# Designing a minibinder for a Pedobacter response regulator

The target is the receiver component of a two-component response regulator from Pedobacter sp. BAL39.

Target sequence: MMEKVIQILLIEDDLINRFIFRKIAAQINIPTHIVECYNGQSAMDYLNSCKDVQEKIPDILFVDLNMPLMNGWEFIAELPKLGISKPILQYILTSSISPDDMDRYDSIIPKLEEYLVKPISKQKLASIIDLVNFSL

Starting binder: QFTEEERELMRMIDEAMEELERVKDKLQKIFEKKKALKKKIKKGDGDDDIREELKEYDKVLKKLEKKFKKIMKKLKHLLHSLLKMIEKRNQ

Structure prediction before any mutation:
């Protein structure tokens, strides 16, 4: 293949936050495909539906903590149970700056890649995409 | 093609995002310093000076949280305004 399309799963219920993410991603000159899920349950349903199709499994996942139905913490706890063998770089991307959330992130096992406060910067997103793109 | 009004909103959005990034950098630095102090207290190395330092960091965090929320609210209003202008122009 001449060029890999980086698969991103964004789990975010807020339309404006999803638009901001897409605006930033569009400024990066590496092709991405962004699947947007609006809560943890719909994200679990999506991942379960595509877990046997390697090209649909995300390379990178961003999860908000504060979501309806299945919140981000519940999603993080449930994801390993799907048994997806492809490695997924997992990031918290949230507006929460509460000490409780940050303390919980510090204690979680296994560790997610990073706790990121919305909105993600172009530089940070580019560096995350570069980790996947250049590791091949 | 963006209008001049749309370009001005885009500049204001970029400025708000830069200000948010500066606040986020300060929050991260304070969080790491608090984390190190909390480890000292957990090991039994804590004293009154360390506990007082944590209280001062908490005061700074409250101020930064208020600033962060204010800038985020401004950013969301600017983006909503931009999206409405683009939608109206495309009708």
């Amino acid at each position: 293949m001449m060029e890999k399309v980086i698969q991103i799963l964004l789990i975010e219920d807020d339309l404006i936050n999803r638009f901001i993410f897409r605006k930033i991603a569009a400024q990066i000159n590496i092709p991405t495909h962004i699947v947007e899920c609006y809560n943890g349950q719909s994200a679990m349903d999506y991942l379960n539906s595509c877990k046997d199709v390697q090209e649909k499994i995300p390379d990178i996942l961003f999860v908000d903590l504060n979501m309806p139905l299945m919140n981000g913490w519940e999603f993080i706890a449930e994801l390993p149970k799907l048994g997806i063998s492809k490695p997924i770089l997992q990031y918290i991307l949230t507006s929460s700056i509460s000490p409780d959330d940050m303390d919980r992130y510090d204690s979680i096992i296994p560790k997610l890649e990073e706790y990121l406060v919305k909105p993600i910067s172009k530089q940070k997103l580019a560096s995350i995409i570069d980790l996947v793109n250049f590791s091949l | 093609q963006f209008t001049e009004e749309e370009r001005e909103l885009m500049r204001m959005i970029d400025e708000a995002m830069e200000e948010l990034e500066r606040v986020k950098d300060k929050l991260q630095k304070i969080f790491e310093k608090k984390k190190a102090l909390k480890k000292k207290i957990k090991k039994g190395d804590g004293d009154d000076d360390i506990r007082e330092e944590l209280k001062e960091y908490d005061k700074v965090l409250k101020k930064l949280e208020k600033k962060f929320k204010k800038i985020m609210k401004k950013l969301k209003h600017l983006l909503h305004s931009l999206l409405k202008m683009i939608e109206k122009r495309n009708q």

All structures here, and all verdicts on whether a change strengthens, weakens or maintains binding, are computed rather than measured.

## p.Lys76Arg and p.Leu83Trp

Problem: On binder helix 2, Lys76 forms a salt bridge with target Asp14 and packs against Ile16, while Leu83 contacts target Phe19. What do larger side chains do here?

Solution: The modelled interface improves greatly, making this candidate the running best. Arg76 keeps both contacts, and Trp83 spans target Leu15, Ile16 and Phe19. Its broad ring probably covers more hydrophobic surface, though neither change is tested alone.

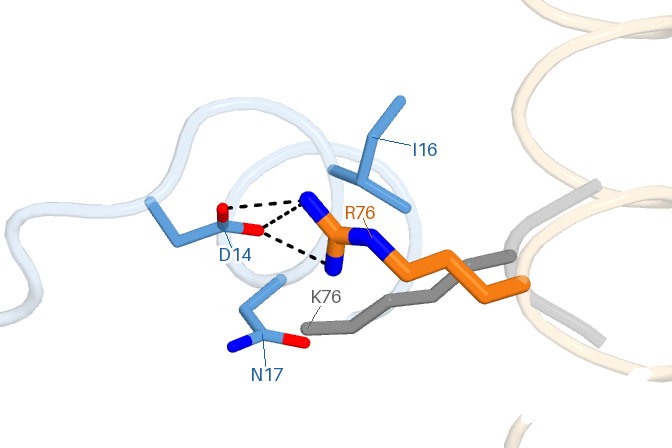
p.Lys76Arg (old side chain gray, new orange) beside target Asp14, Ile16 and Asn17 (blue). The close-ups each come from a single predicted structure, whose polar contacts are dashed; the text goes by what most predictions agree on, which may be fewer bonds.

## p.Glu21Asp

Problem: Binder Glu21, on helix 1, now rests against target Ser121. Does a shorter acid serve as well?

Solution: The predicted effect is negative, so Glu21 stays. Asp21 only grazes Ser121, perhaps because it has less reach in this setting.

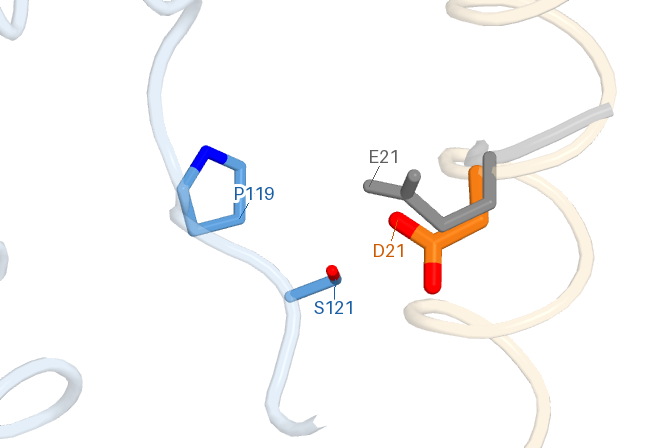
p.Glu21Asp beside target Pro119 and Ser121.

## p.Leu79Ile

Problem: Binder Leu79, on helix 2, packs against target Ile16, Phe19 and Ile20. Does moving its branch point matter?

Solution: The change is predicted to stabilize the complex and joins the running best. Ile79 keeps the same partners, but the binder shifts, gaining packing against target Lys23 and Ile24 while losing some at Val117 and Pro119. Isoleucine's shape may seat the helices more favorably.

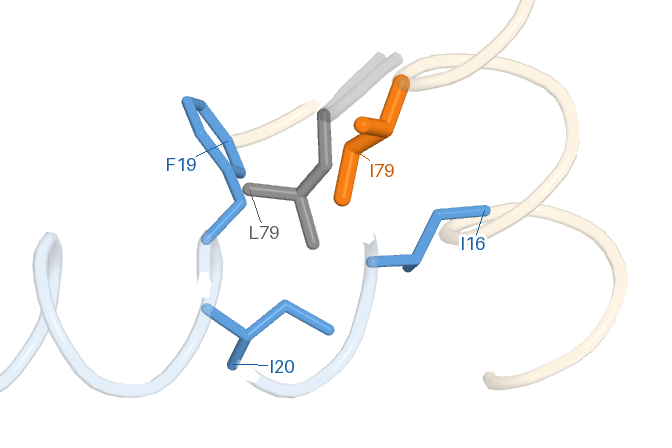
p.Leu79Ile beside target Ile16, Phe19 and Ile20.

## p.Glu65Leu and p.Leu75Phe

Problem: On binder helix 2, Glu65 lies against target Ile97 and Ser98, and Leu75 against Ile20. What does more hydrophobic surface bring?

Solution: The modelled interface deteriorates sharply, and both changes are dropped. Phe75 adds target Pro119, but Leu65 loses Ser98. The binder also moves, surrendering its contacts with target Lys23, including a salt bridge, which may outweigh the added packing.

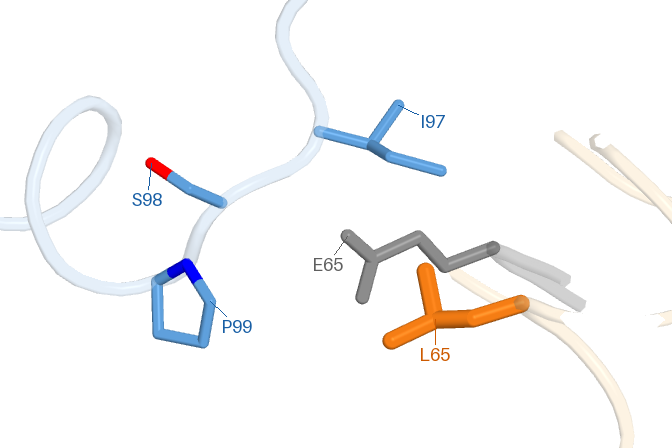
p.Glu65Leu beside target Ile97, Ser98 and Pro99.

## p.Ile13Asp, p.Phe68Ile, p.Leu75Tyr and p.Ile79Tyr

Problem: Binder Ile13, on helix 1, touches target Lys23. On helix 2, Phe68 meets target Ile97, Leu75 meets Ile20, and Ile79 meets Ile16, Phe19 and Ile20. How does this candidate fare?

Solution: It is predicted to destabilize the complex severely and is discarded. Asp13 pairs with target Lys23, but binder Asp14 loses that salt bridge. Ile68 has no steady partner, and Tyr79 trades target Ile16 for Lys23. The bulky tyrosines may drive the accompanying shift in position.

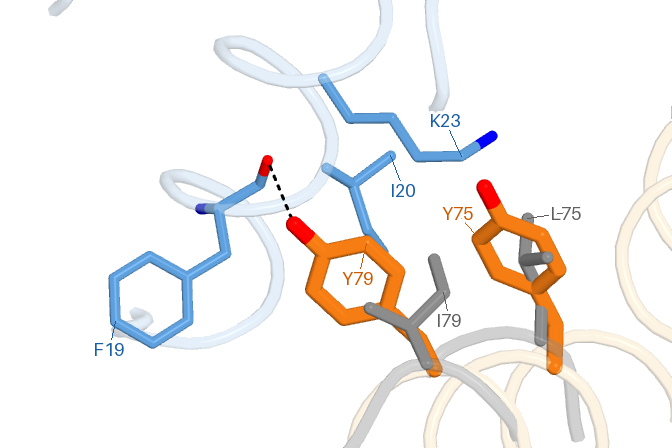
p.Ile79Tyr and p.Leu75Tyr beside target Phe19, Ile20 and Lys23, with the old binder superposed on the new pose.

## p.Met17Gln, p.Lys35Tyr, p.Glu65Tyr and p.Met72Ile

Problem: On binder helix 1, Met17 packs against target Lys23 and Ile24, and Lys35 pairs with Asp106. On helix 2, Glu65 contacts target Ile97 and Ser98, while Met72 brushes Asn17, Ile20 and Pro119. What follows from replacing all four?

Solution: The predicted effect is strongly negative, leaving the running best unchanged. The binder cannot be placed reliably, so no contacts explain the result.

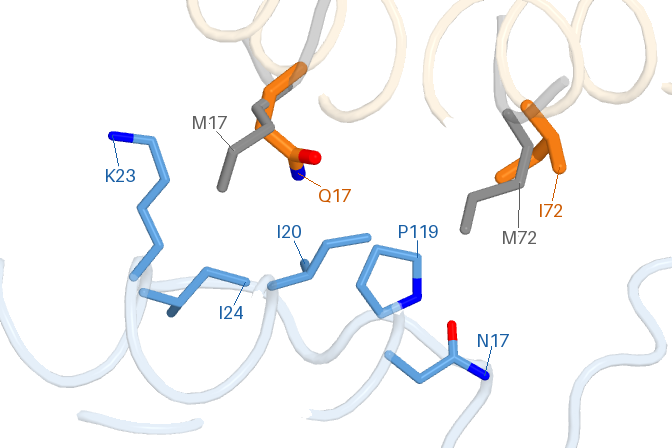
p.Met17Gln and p.Met72Ile, superposed on the earlier pose, near target Ile20, Lys23, Ile24 and Pro119.

## p.Met17Asp, p.Leu20Glu, p.Leu27Phe and p.Glu65Met

Problem: Along binder helix 1, Met17 touches target Lys23 and Ile24, Leu20 touches Pro119, and Leu27 touches Ile97. Binder Glu65 meets target Ile97 and Ser98. How does redistributing charge play out?

Solution: The modelled interface deteriorates badly, and nothing is kept. No dependable binding position emerges. Acids at 17 and 20 would be costly to bury against hydrophobic partners, though that explanation is untested.

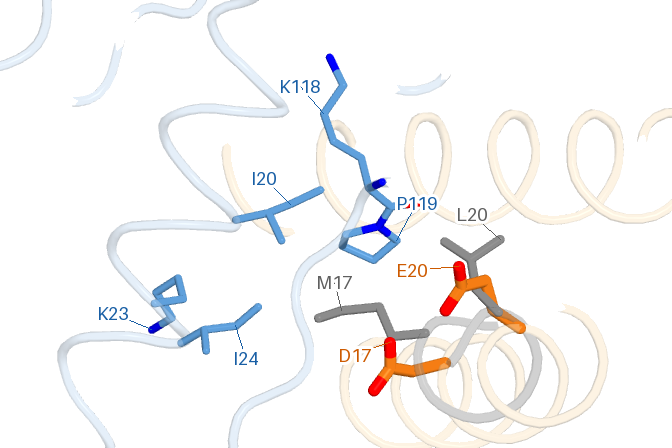
p.Met17Asp and p.Leu20Glu near target Lys23, Ile24 and Pro119.

## p.Phe31Trp and p.Met72Tyr

Problem: Binder Phe31, on helix 1, packs against target Met102, Asp103 and Asp106, while Met72 makes only glancing contacts. What do larger aromatics do?

Solution: They are predicted to destabilize the complex greatly and are set aside. Tyr72 hydrogen-bonds to target Asn17 and packs against Lys118 and Pro119, but Trp31 retains only Met102. Binder Lys34 also loses its salt bridge to target Asp103, suggesting that the extra bulk disturbs neighboring contacts.

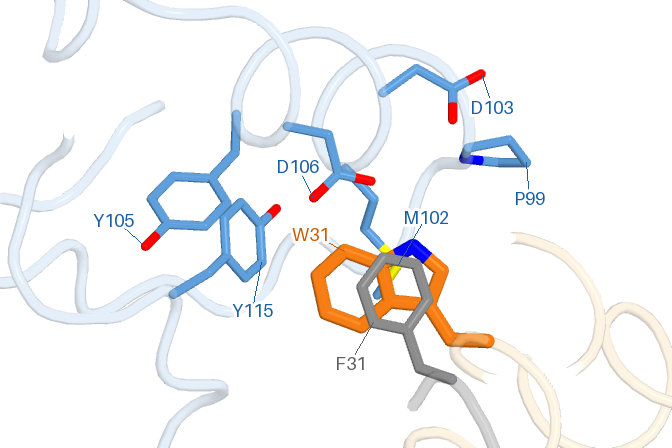
p.Phe31Trp near target Met102, Asp103 and Asp106.

## p.Glu65Lys

Problem: Binder Glu65 sits against the target loop carrying Ile97 and Ser98. What happens when its charge is reversed?

Solution: The predicted effect is negative, and Glu65 remains. Lys65 keeps Ile97 but loses Ser98, while binder contacts with target Asp103 and Asp106 thin out. Glutamate may suit this partly polar loop better.

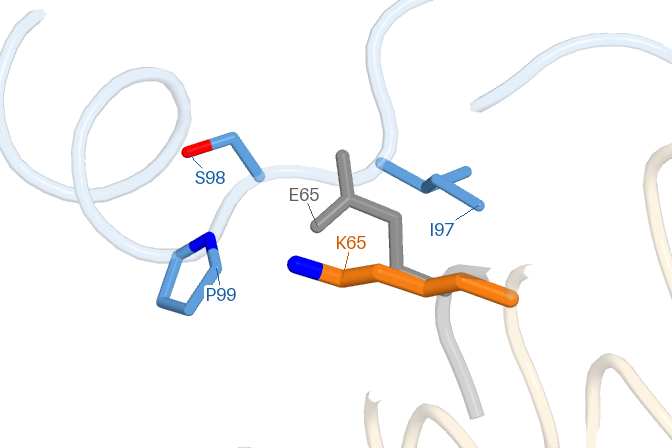
p.Glu65Lys beside target Ile97, Ser98 and Pro99.

## p.Glu21Arg, p.Glu65Tyr, p.Arg76Ile and p.Ile79Leu

Problem: Binder Glu21 touches target Ser121, Glu65 touches Ile97 and Ser98, and Ile79 touches Ile16, Phe19 and Ile20. Binder Arg76 pairs with target Asp14, packs against Ile16 and hydrogen-bonds to Asn17. What do these replacements achieve?

Solution: The modelled interface deteriorates steeply, so the running best stands. The binder's placement is too uncertain to read contacts. Ile76 cannot form a salt bridge and Leu79 reverses an earlier gain, so both plausibly contribute.

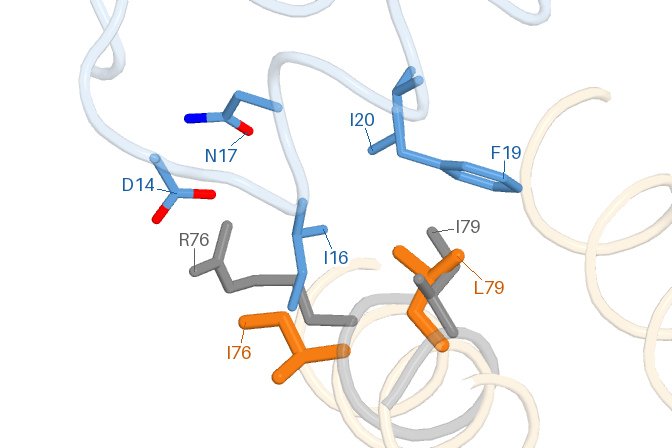
p.Ile79Leu and p.Arg76Ile, superposed on the earlier pose, near target Asp14, Ile16, Phe19 and Ile20.

## p.Phe31Tyr and p.Phe68Leu

Problem: Binder Phe31 contacts target Met102, Asp103 and Asp106, and Phe68 contacts Ile97. What if one ring gains a hydroxyl and the other becomes aliphatic?

Solution: This candidate is predicted to destabilize the complex and is not retained. Tyr31 has no consistent partner, and Leu68 merely skims target Lys118 and Pro119. The phenylalanines probably fit their hydrophobic neighbors better.

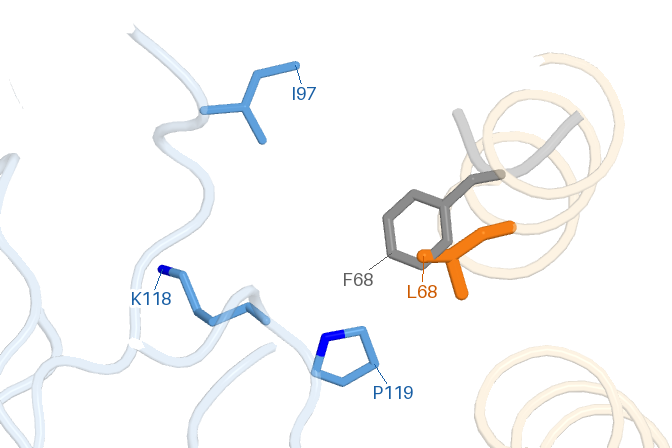
p.Phe68Leu near target Ile97, Lys118 and Pro119.

## p.Leu20Met, p.Leu61Tyr, p.Phe68Arg and p.Met72Thr

Problem: Binder Leu20 packs against target Pro119. On helix 2, Leu61 meets target Pro99, Phe68 meets Ile97, and Met72 lightly touches Asn17, Ile20 and Pro119. How does a more polar face perform?

Solution: The predicted effect is heavily negative, and all four changes are dropped. No trustworthy pose is found. A charge at 68, beside hydrophobic target residues, is one possible cause.

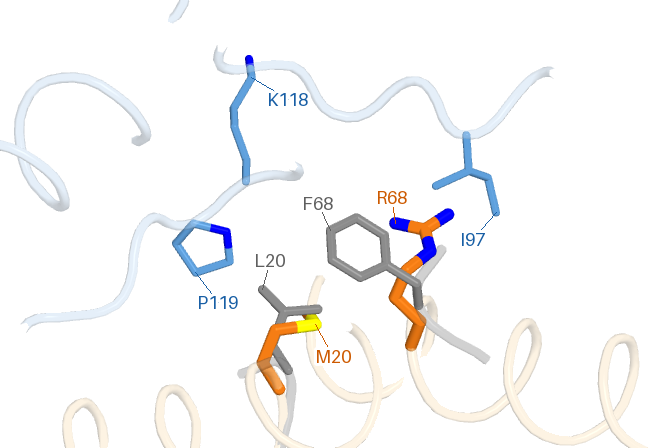
p.Phe68Arg and p.Leu20Met near target Ile97, Lys118 and Pro119.

## p.Glu21Asp, p.Leu27His, p.Lys34Arg and p.Lys35Leu

Problem: On binder helix 1, Glu21 touches target Ser121 and Leu27 touches Ile97, while Lys34 and Lys35 form salt bridges with target Asp103 and Asp106, respectively. What is the combined result?

Solution: The modelled interface improves, and all four changes enter the running best. His27 hydrogen-bonds to the backbone of target Ile97 and packs against Ile97 and Met102. Arg34 keeps its salt bridge, Asp21 contacts Ser121, and Leu35 has no lasting partner. His27 is a plausible contributor, but is never isolated. Asp21, unfavorable alone earlier, may simply be tolerated here.

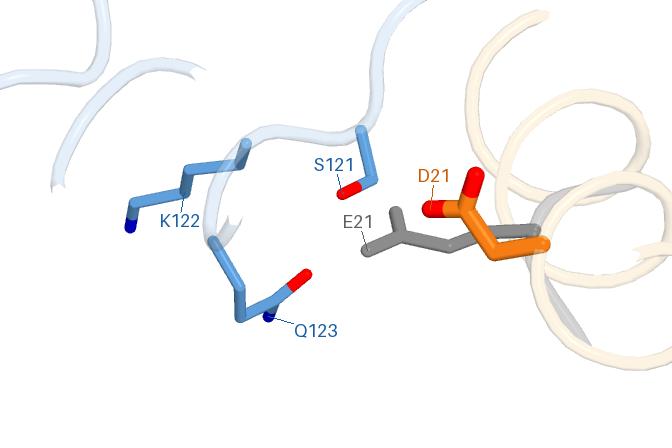
p.Glu21Asp beside target Ser121, Lys122 and Gln123.

## p.Lys24Arg, p.Leu75Tyr, p.Arg76Met and p.Leu82Gly

Problem: Binder Lys24, on helix 1, hydrogen-bonds to the backbone of target Val117 and Pro119. On helix 2, Leu75 touches target Ile20, Arg76 engages Asp14 and Ile16, and Leu82 grazes Phe19. Where do these changes lead?

Solution: They are predicted to destabilize the complex markedly, and none is kept. With no convincing pose, the cause is uncertain, though Met76 removes a salt-bridging charge and glycine tends to weaken helices.

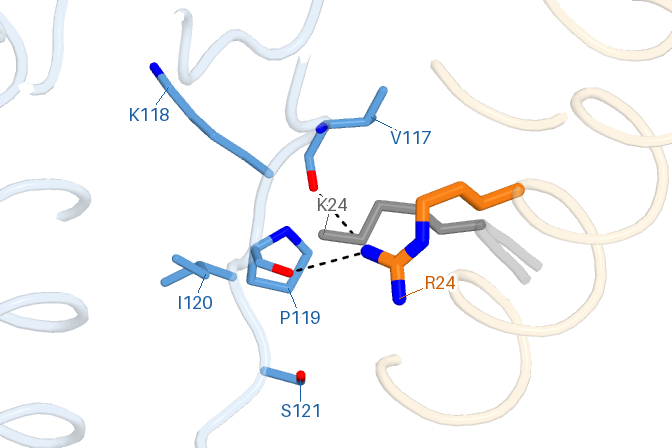
p.Lys24Arg near target Val117, Lys118 and Pro119.

## p.Asp14Glu, p.Phe31Trp, p.Arg34Phe and p.Leu64Met

Problem: Binder Asp14 pairs with target Lys23, Phe31 packs against Met102, and Arg34 pairs with Asp103. Binder Leu64, on helix 2, brushes target Ile97. How does this set compare?

Solution: The predicted effect is strongly negative, and the running best is unchanged. Glu14 keeps its salt bridge, Trp31 and Phe34 both contact target Met102, and Met64 has no steady contact. The added packing may not repay the lost Arg34 salt bridge.

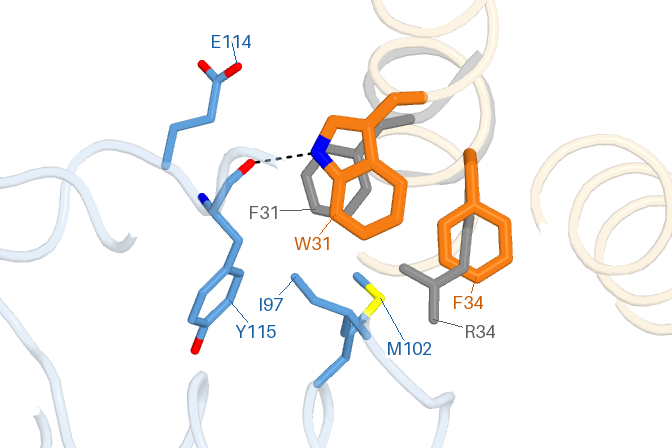
p.Phe31Trp and p.Arg34Phe near target Ile97 and Met102, with the old binder superposed on the new pose.

## p.Gln28Asn and p.Glu65His

Problem: Binder Gln28, on helix 1, skims target Met102 and Leu112, while Glu65 contacts Ile97 and Ser98. What do these polar exchanges do?

Solution: The modelled interface deteriorates greatly, and both are discarded. Asn28 grazes only Met102, His65 loses Ser98, and binder Leu61 leaves target Pro99. These modest losses do not fully explain so large an effect.

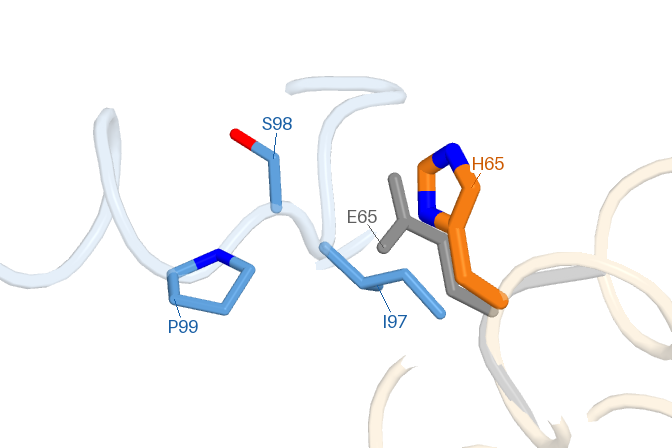
p.Glu65His beside target Ile97, Ser98 and Pro99.

## What the target wants from a binder

The best design carries p.Glu21Asp, p.Leu27His, p.Lys34Arg, p.Lys35Leu, p.Lys76Arg, p.Leu79Ile and p.Leu83Trp. Its interface is modelled with confidence, and it is predicted to bind far better than the starting binder.

Final binder: QFTEEERELMRMIDEAMEELDRVKDKHQKIFEKRLALKKKIKKGDGDDDIREELKEYDKVLKKLEKKFKKIMKKLRHLIHSLWKMIEKRNQ

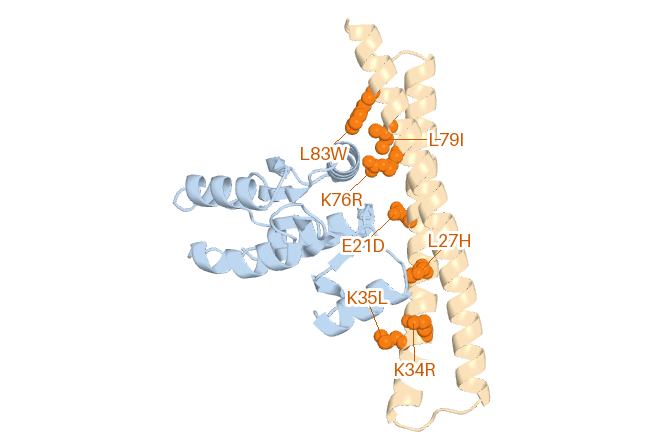
The final complex, with the target pale blue, the binder pale orange and side chains that differ from the start as orange spheres.

The predictions favor hydrophobic cover for target Leu15, Ile16, Phe19 and Ile20, supplied by binder Leu75, Ile79 and Trp83. Binder Met17, Leu20, Phe31 and Phe68 extend that packing to target Ile24, Pro119, Met102 and Ile97.

They also favor complementary charges: an acid at binder 14 for target Lys23, a base at 76 for target Asp14, and bases at 34 and 38 for target Asp103. Binder Lys24 and His27 add hydrogen bonds to the target backbone.

They disfavor replacing binder Glu65, since every candidate doing so fares worse, although only lysine is tested alone. Larger rings at binder 31, aromatics at 75, polar residues at 17 and replacements for Phe68 also look best avoided, with the caution that each appears only alongside other changes.